Scientist: The target is small ribosomal subunit protein bS6m, from Leotiomycetes.

Target sequence: MLYELIAIVRPNNLAEVKEIARTTGSLILRNGGTIRGIRNWGVWSLPKRTRKHQALYSDGHYFIMRYDASSKVQDDVRKTLGLDPRMIKFGSVKLGDGTLEKLSRIGGEIPWDKREEF

Starting binder: SPEEERRNAEFLGELLAIVIEEIRSHRSPKAPMLIRSVRRQGRRLLRIIAERGVEDPEELIREFAHPMLRVARLYLSQ

Co-folded model of the target and the binder:
Amino acid sequence: MLYELIAIVRPNNLAEVKEIARTTGSLILRNGGTIRGIRNWGVWSLPKRTRKHQALYSDGHYFIMRYDASSKVQDDVRKTLGLDPRMIKFGSVKLGDGTLEKLSRIGGEIPWDKREEF
Amino acid sequence: SPEEERRNAEFLGELLAIVIEEIRSHRSPKAPMLIRSVRRQGRRLLRIIAERGVEDPEELIREFAHPMLRVARLYLSQ
Repeated sequence: MLYELIAIVRPNNLAEVKEIARTTGSLILRNGGTIRGIRNWGVWSLPKRTRKHQALYSDGHYFIMRYDASSKVQDDVRKTLGLDPRMIKFGSVKLGDGTLEKLSRIGGEIPWDKREEF
Repeated sequence: SPEEERRNAEFLGELLAIVIEEIRSHRSPKAPMLIRSVRRQGRRLLRIIAERGVEDPEELIREFAHPMLRVARLYLSQ
């Protein structure tokens, strides 16, 4: 089943974002899933200021991952990310939304070795 | 150039209309906050393009609209 994870990680540490992406990808691969792509969107302001683990954030580092996995593996990803204190917010959706597909056919990926701020 | 800036603003506006209509379709009390955020980030993007210059503004604008919709959906689902 095809899922899309959007993740918002606390800002100002690209290494943490890469580690979370790598750990998530490894969990999926180890359990028989596949990774279709990972996109770094960079640091953006949050729609509203968000308190997490006694810190108040106005910005977050966004990335997207598309992957194939069982619903059990997707649930394991959700539980793992939910315990990570570096995560501000995250969620996975099952792909099949025509609007997202229209928009996602436009544009390219931002390389992970670049830090992009928008 | 002023002409290029106008063209970029119009193109971004067309894409953001899709995002904003999607946000409104959820009929959520979060919609006004999300719409304001989307518009604020769009204005910031246009400033970046105008001030820094980019090789392919159209591609960057398209890439911007995608994250905005995904982020809005994330907040609407939680």

Colleague: All structures and binding effects here are model predictions, not experimental findings.

Scientist: What happens on mutating the binder's arginine 62 to tryptophan and arginine 70 to alanine?

Colleague: The design ranks worse than the start. Arg62 originally touches target Ile106, while Arg70 forms a salt bridge with target Glu4 and lies against Ile6 and Leu100. The mutant cannot be placed reliably, so its contacts are unknown and neither mutation can be singled out.

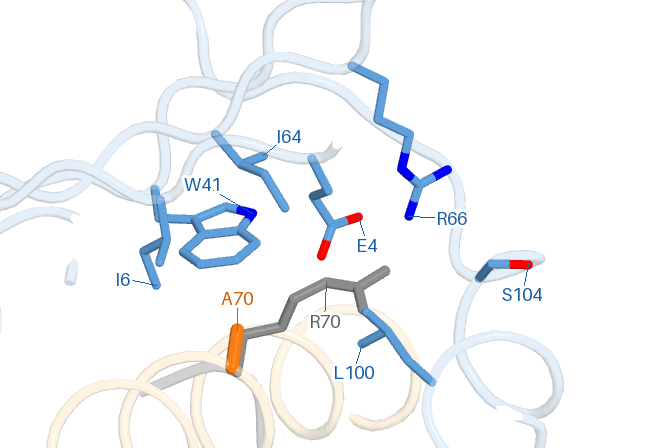
Arginine 70 to alanine, with the old side chain gray, the new one orange, and target residues including Glu4, Ile6 and Leu100 blue. Here and below, any dashes link polar atoms that lie close in one sampled model; the text goes by what most predictions agree on, which may be fewer bonds.

Scientist: And arginine 62 to methionine with histidine 66 to threonine?

Colleague: Predicted affinity decreases from the start. Besides replacing Arg62, this removes a ring that rests against target Leu103 and Ser104. Threonine may be too short to reach them, but there is no dependable arrangement to check.

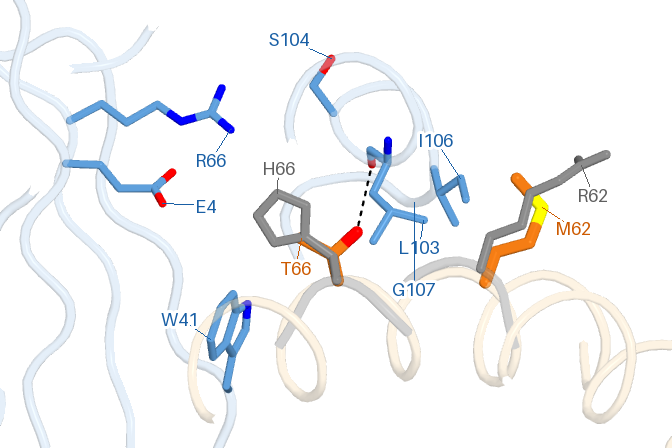
Histidine 66 to threonine and arginine 62 to methionine, near target Leu103, Ser104 and Ile106.

Scientist: What about arginine 70 to valine alone?

Colleague: It is predicted to be tolerated, with no real gain, so the start remains the current lead. Valine keeps the contact with target Ile6 but loses Glu4 and Leu100, suggesting that the salt bridge is dispensable.

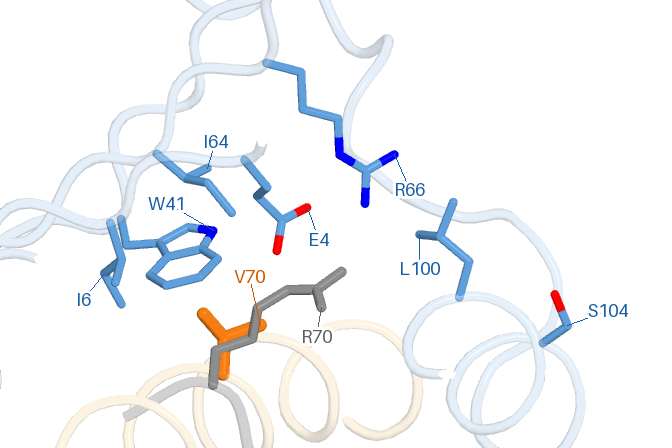
Arginine 70 to valine, near target Glu4, Ile6 and Leu100.

Scientist: How does serine 37 to tryptophan fare?

Colleague: Predicted affinity increases greatly, and this becomes the current lead. Ser37, in the second helix, touches only target Pro47. Tryptophan reaches target Leu46, Pro47 and Tyr62 and hydrogen-bonds to the backbone of Ser45. Its broad ring probably buries nonpolar surface that serine leaves open. The binder also shifts, bringing its Leu15 and Ile18 against target Ile106.

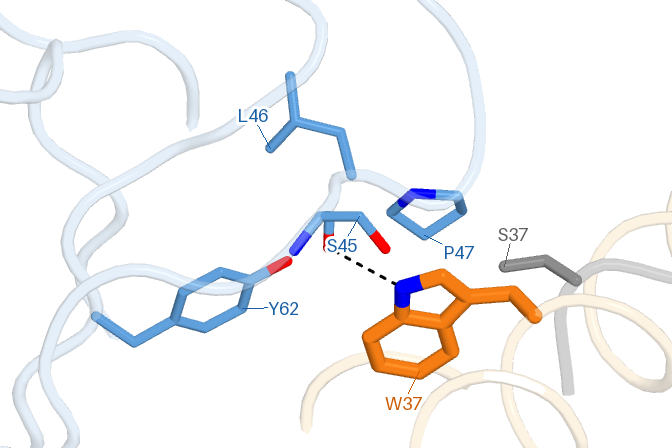
Serine 37 to tryptophan, with target Ser45, Leu46, Pro47 and Tyr62.

Scientist: With Trp37 in place, what about glutamate 14 to arginine and arginine 70 to alanine?

Colleague: The ranking hardly moves, and neither is kept. Glu14, in the first helix, has no stable contact, whereas Arg14 reaches target Ile110, Trp112 and Arg115. Ala70 retains target Ile6 but gives up Val93 and the Glu4 salt bridge. The effects may cancel, or both may be small.

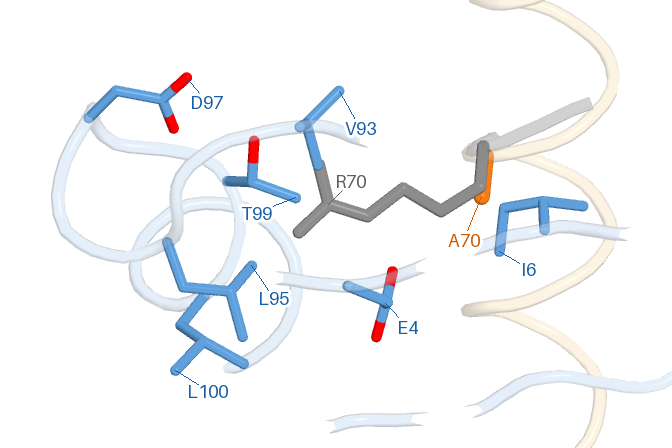
Arginine 70 to alanine, near target Glu4, Ile6 and Val93.

Scientist: Histidine 66 to methionine and tyrosine 75 to glutamine?

Colleague: That design is far less likely to bind than the current lead, by the model. In the lead, His66 hydrogen-bonds to target Glu4 and touches Leu100, Leu103 and Ile110, while Tyr75 lies against target Pro47, Lys48 and Lys89. Losing both third-helix rings plausibly loosens two patches, though the mutant has no reliable placement to confirm it.

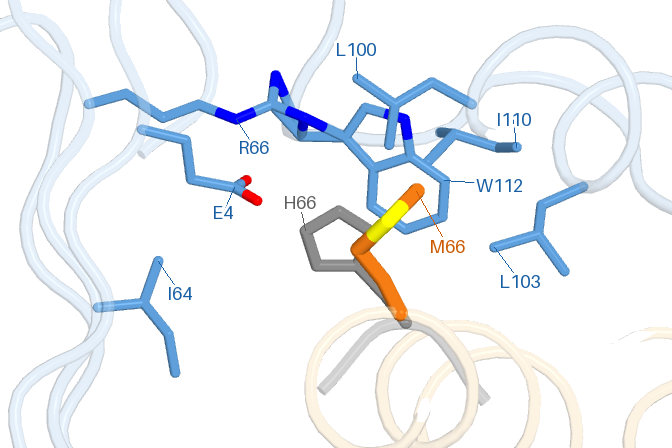
Histidine 66 to methionine, near target Glu4, Leu100, Leu103 and Ile110.

Scientist: What of leucine 34 to alanine with leucine 60 to methionine?

Colleague: The pair is predicted to be damaging. Ala34 loses leucine's contact with target Pro47, and Met60 loses a marginal one with target Trp41. Less nonpolar cover on that proline could contribute, but the mutations are not separated.

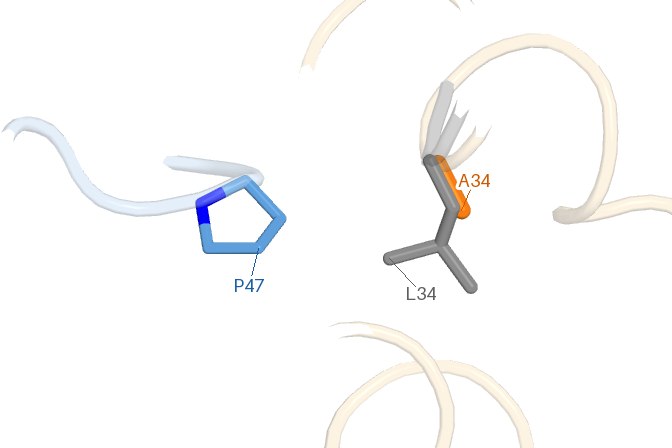
Leucine 34 to alanine, beside target Pro47.

Scientist: And alanine 9 to arginine with proline 67 to phenylalanine?

Colleague: This ranks better, and both mutations join Trp37 in the current lead. Position 9 has no lasting contact before or after. Pro67 touches only target Trp41, whereas Phe67 meets the target's aromatic cluster of Trp41, Trp44 and Tyr62. Removing proline may also steady the third helix. Phe67 is the likelier contributor, though it is not tested alone.

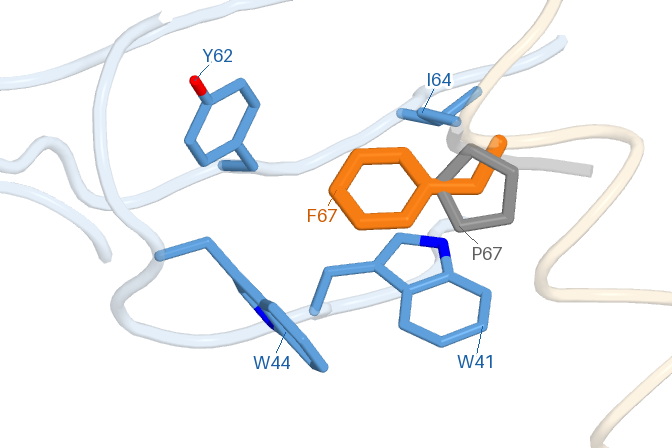
Proline 67 to phenylalanine, with target Trp41, Trp44 and Tyr62.

Scientist: From there, arginine 9 to glycine and arginine 73 to tyrosine?

Colleague: Predicted affinity is about level, so the lead stands. Position 9 stays out of contact. Tyr73 exchanges a salt bridge with target Asp97 for contacts with Thr99 and Leu100, perhaps an even trade.

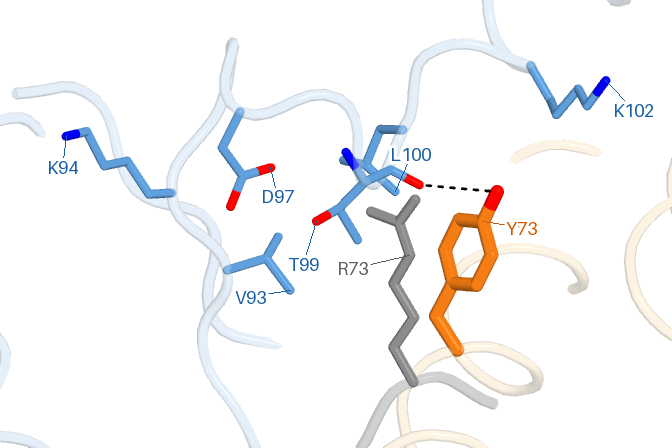
Arginine 73 to tyrosine, near target Asp97, Thr99 and Leu100.

Scientist: What do methionine 33 to tyrosine and alanine 65 to leucine do?

Colleague: They leave the ranking much the same and are not kept. Tyr33 touches target Pro47 and Lys48 just as methionine does. The binder shifts, and Leu65 lacks alanine's contact with target Leu103, so neither larger side chain finds a new partner.

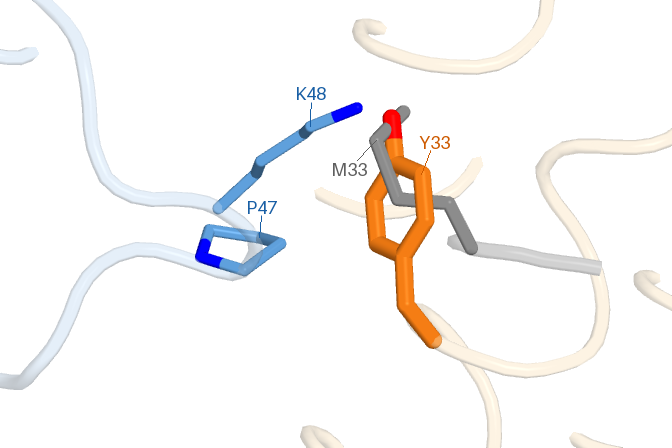
Methionine 33 to tyrosine, beside target Pro47 and Lys48.

Scientist: How about glutamate 63 to serine and phenylalanine 67 to glutamate?

Colleague: Predicted affinity decreases. Glu63 forms a salt bridge with target Arg39 and touches Trp41, while serine only grazes target Arg39 and Ile110. Glu67 hydrogen-bonds to target Trp41 but loses Trp44 and Tyr62. A charge probably suits that aromatic patch poorly, and the lost bridge may matter too.

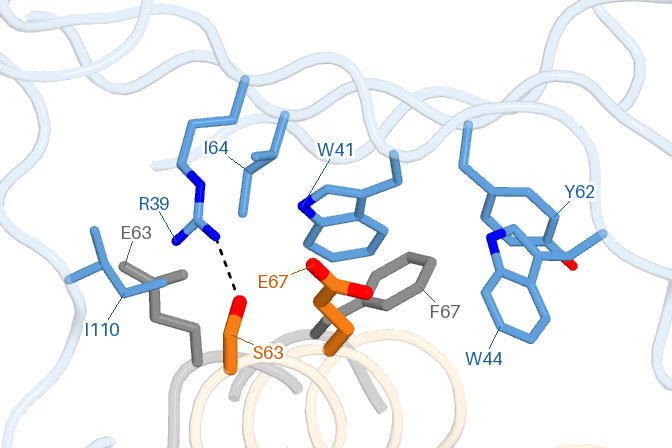
Phenylalanine 67 to glutamate and glutamate 63 to serine, near target Arg39, Trp41, Trp44 and Tyr62.

Scientist: Arginine 39 to asparagine and glutamate 58 to serine, on the binder?

Colleague: The design ranks alongside the current lead, which stays. Binder position 39 has no steady contact either way, and Ser58 loses only a faint touch on target Gly107 and Gly108.

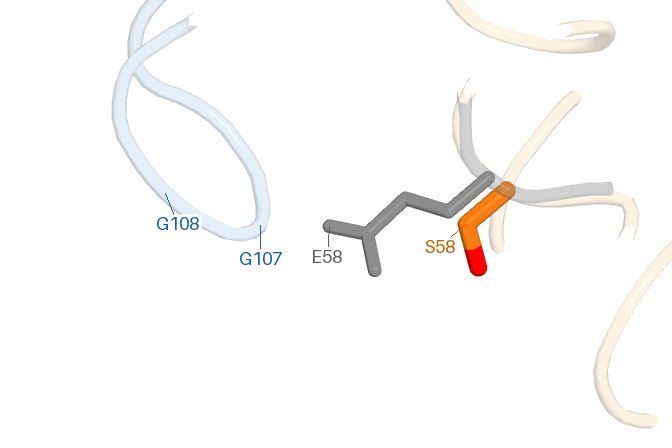
Glutamate 58 to serine, near target Gly107 and Gly108.

Scientist: And arginine 9 to lysine with tyrosine 75 to phenylalanine?

Colleague: It is about as likely to bind, by the model, and is not adopted. Position 9 again has no partner. Phe75 keeps target Pro47 and Lys89 and adds Ile8 and Lys48, suggesting that the ring suffices without its hydroxyl.

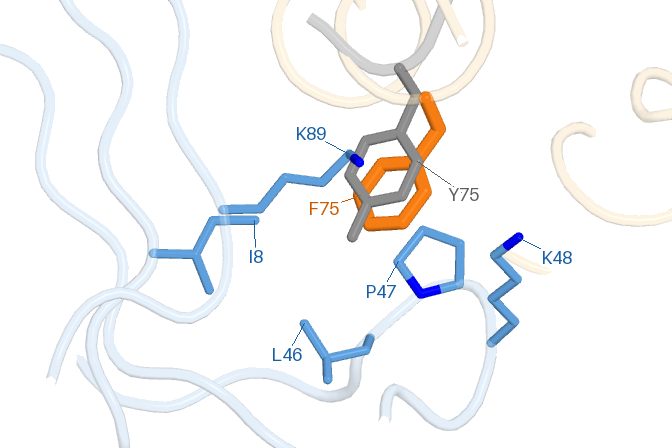
Tyrosine 75 to phenylalanine, with target Ile8, Pro47, Lys48 and Lys89.

Scientist: What about isoleucine 20 to tryptophan and arginine 62 to lysine?

Colleague: They are predicted to be tolerated, without displacing the lead. Neither residue at 20 engages the target. Arg62 hydrogen-bonds to the target backbone at Leu103, Ser104 and Ile106, and lysine does so at Ser104, Ile106 and Gly108. A positively charged donor may suit this spot, consistent with the poorer tryptophan and methionine designs, although each carries another mutation.

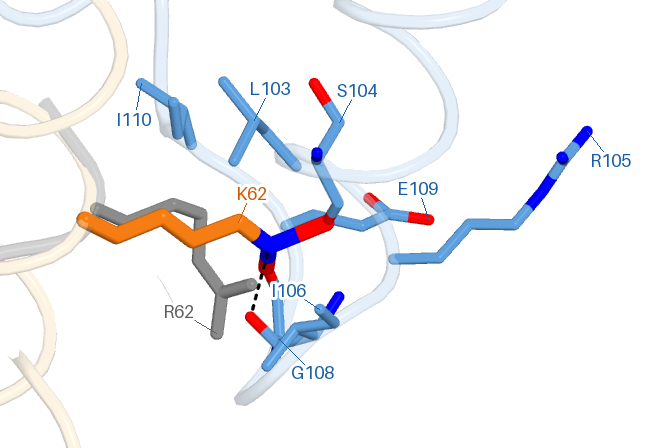
Arginine 62 to lysine, near target Leu103, Ser104, Ile106 and Gly108.

Scientist: Leucine 16 to methionine and alanine 17 to phenylalanine?

Colleague: Predicted affinity barely changes, and neither is retained. Both positions gain partners where they had none: target Glu116 and Phe118 for Met16, and target Ile110, Lys114 and Arg115 for Phe17. However, binder Leu15 and Val19 leave target Leu103, possibly offsetting the gain.

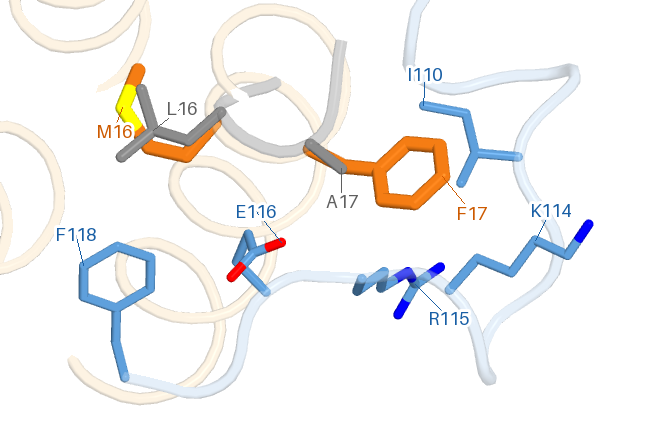
Alanine 17 to phenylalanine and leucine 16 to methionine, near target Ile110, Arg115, Glu116 and Phe118.

Scientist: And leucine 16 to arginine with leucine 34 to valine?

Colleague: This ranks about level with the lead. Position 16 makes no stable contact in either form, and Val34 loses target Pro47. Since Ala34 loses it too, that contact alone does not explain the earlier decline.

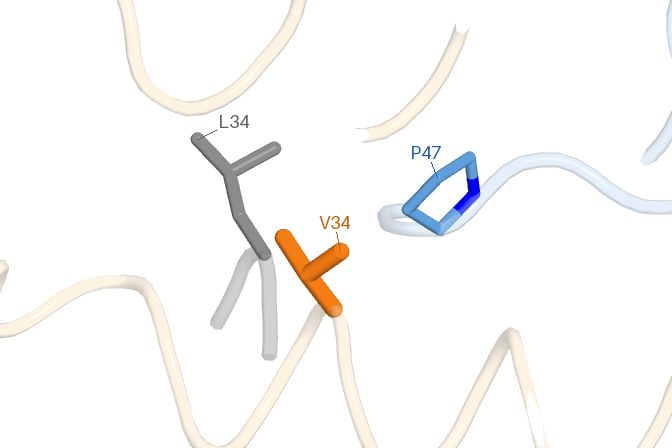
Leucine 34 to valine, beside target Pro47.

Scientist: Which design is best overall?

Colleague: The one combining alanine 9 to arginine, serine 37 to tryptophan and proline 67 to phenylalanine. It ranks far better than the start, with a confidently predicted interface.

Its sequence: SPEEERRNREFLGELLAIVIEEIRSHRSPKAPMLIRWVRRQGRRLLRIIAERGVEDPEELIREFAHFMLRVARLYLSQ

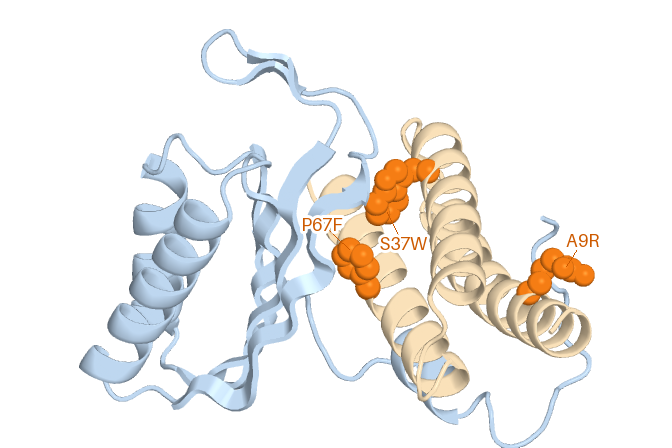
The whole final complex, with the target pale blue, the binder pale orange and side chains that differ from the start as orange spheres.

Scientist: What does this target want from a binder?

Colleague: The predictions favor aromatic side chains on the second and third helices. The clearest case is Trp37, against target Leu46 and Pro47 and hydrogen-bonded to Ser45, followed by Phe67 among target Trp41, Trp44 and Tyr62. Paired mutations also suggest keeping arginine or lysine at binder position 62 for the target backbone, Glu63 opposite target Arg39, His66 beside target Leu103, and an aromatic ring at binder position 75.

The binder's salt bridges from Arg70 and Arg73 appear replaceable, and mutations that add contacts at positions 14, 16 and 17 bring no evident gain. The predictions argue against nonpolar replacements at 62, a negative charge at 67 combined with loss of Glu63, alanine at 34 combined with methionine at 60, and especially removing the rings at 66 and 75 together.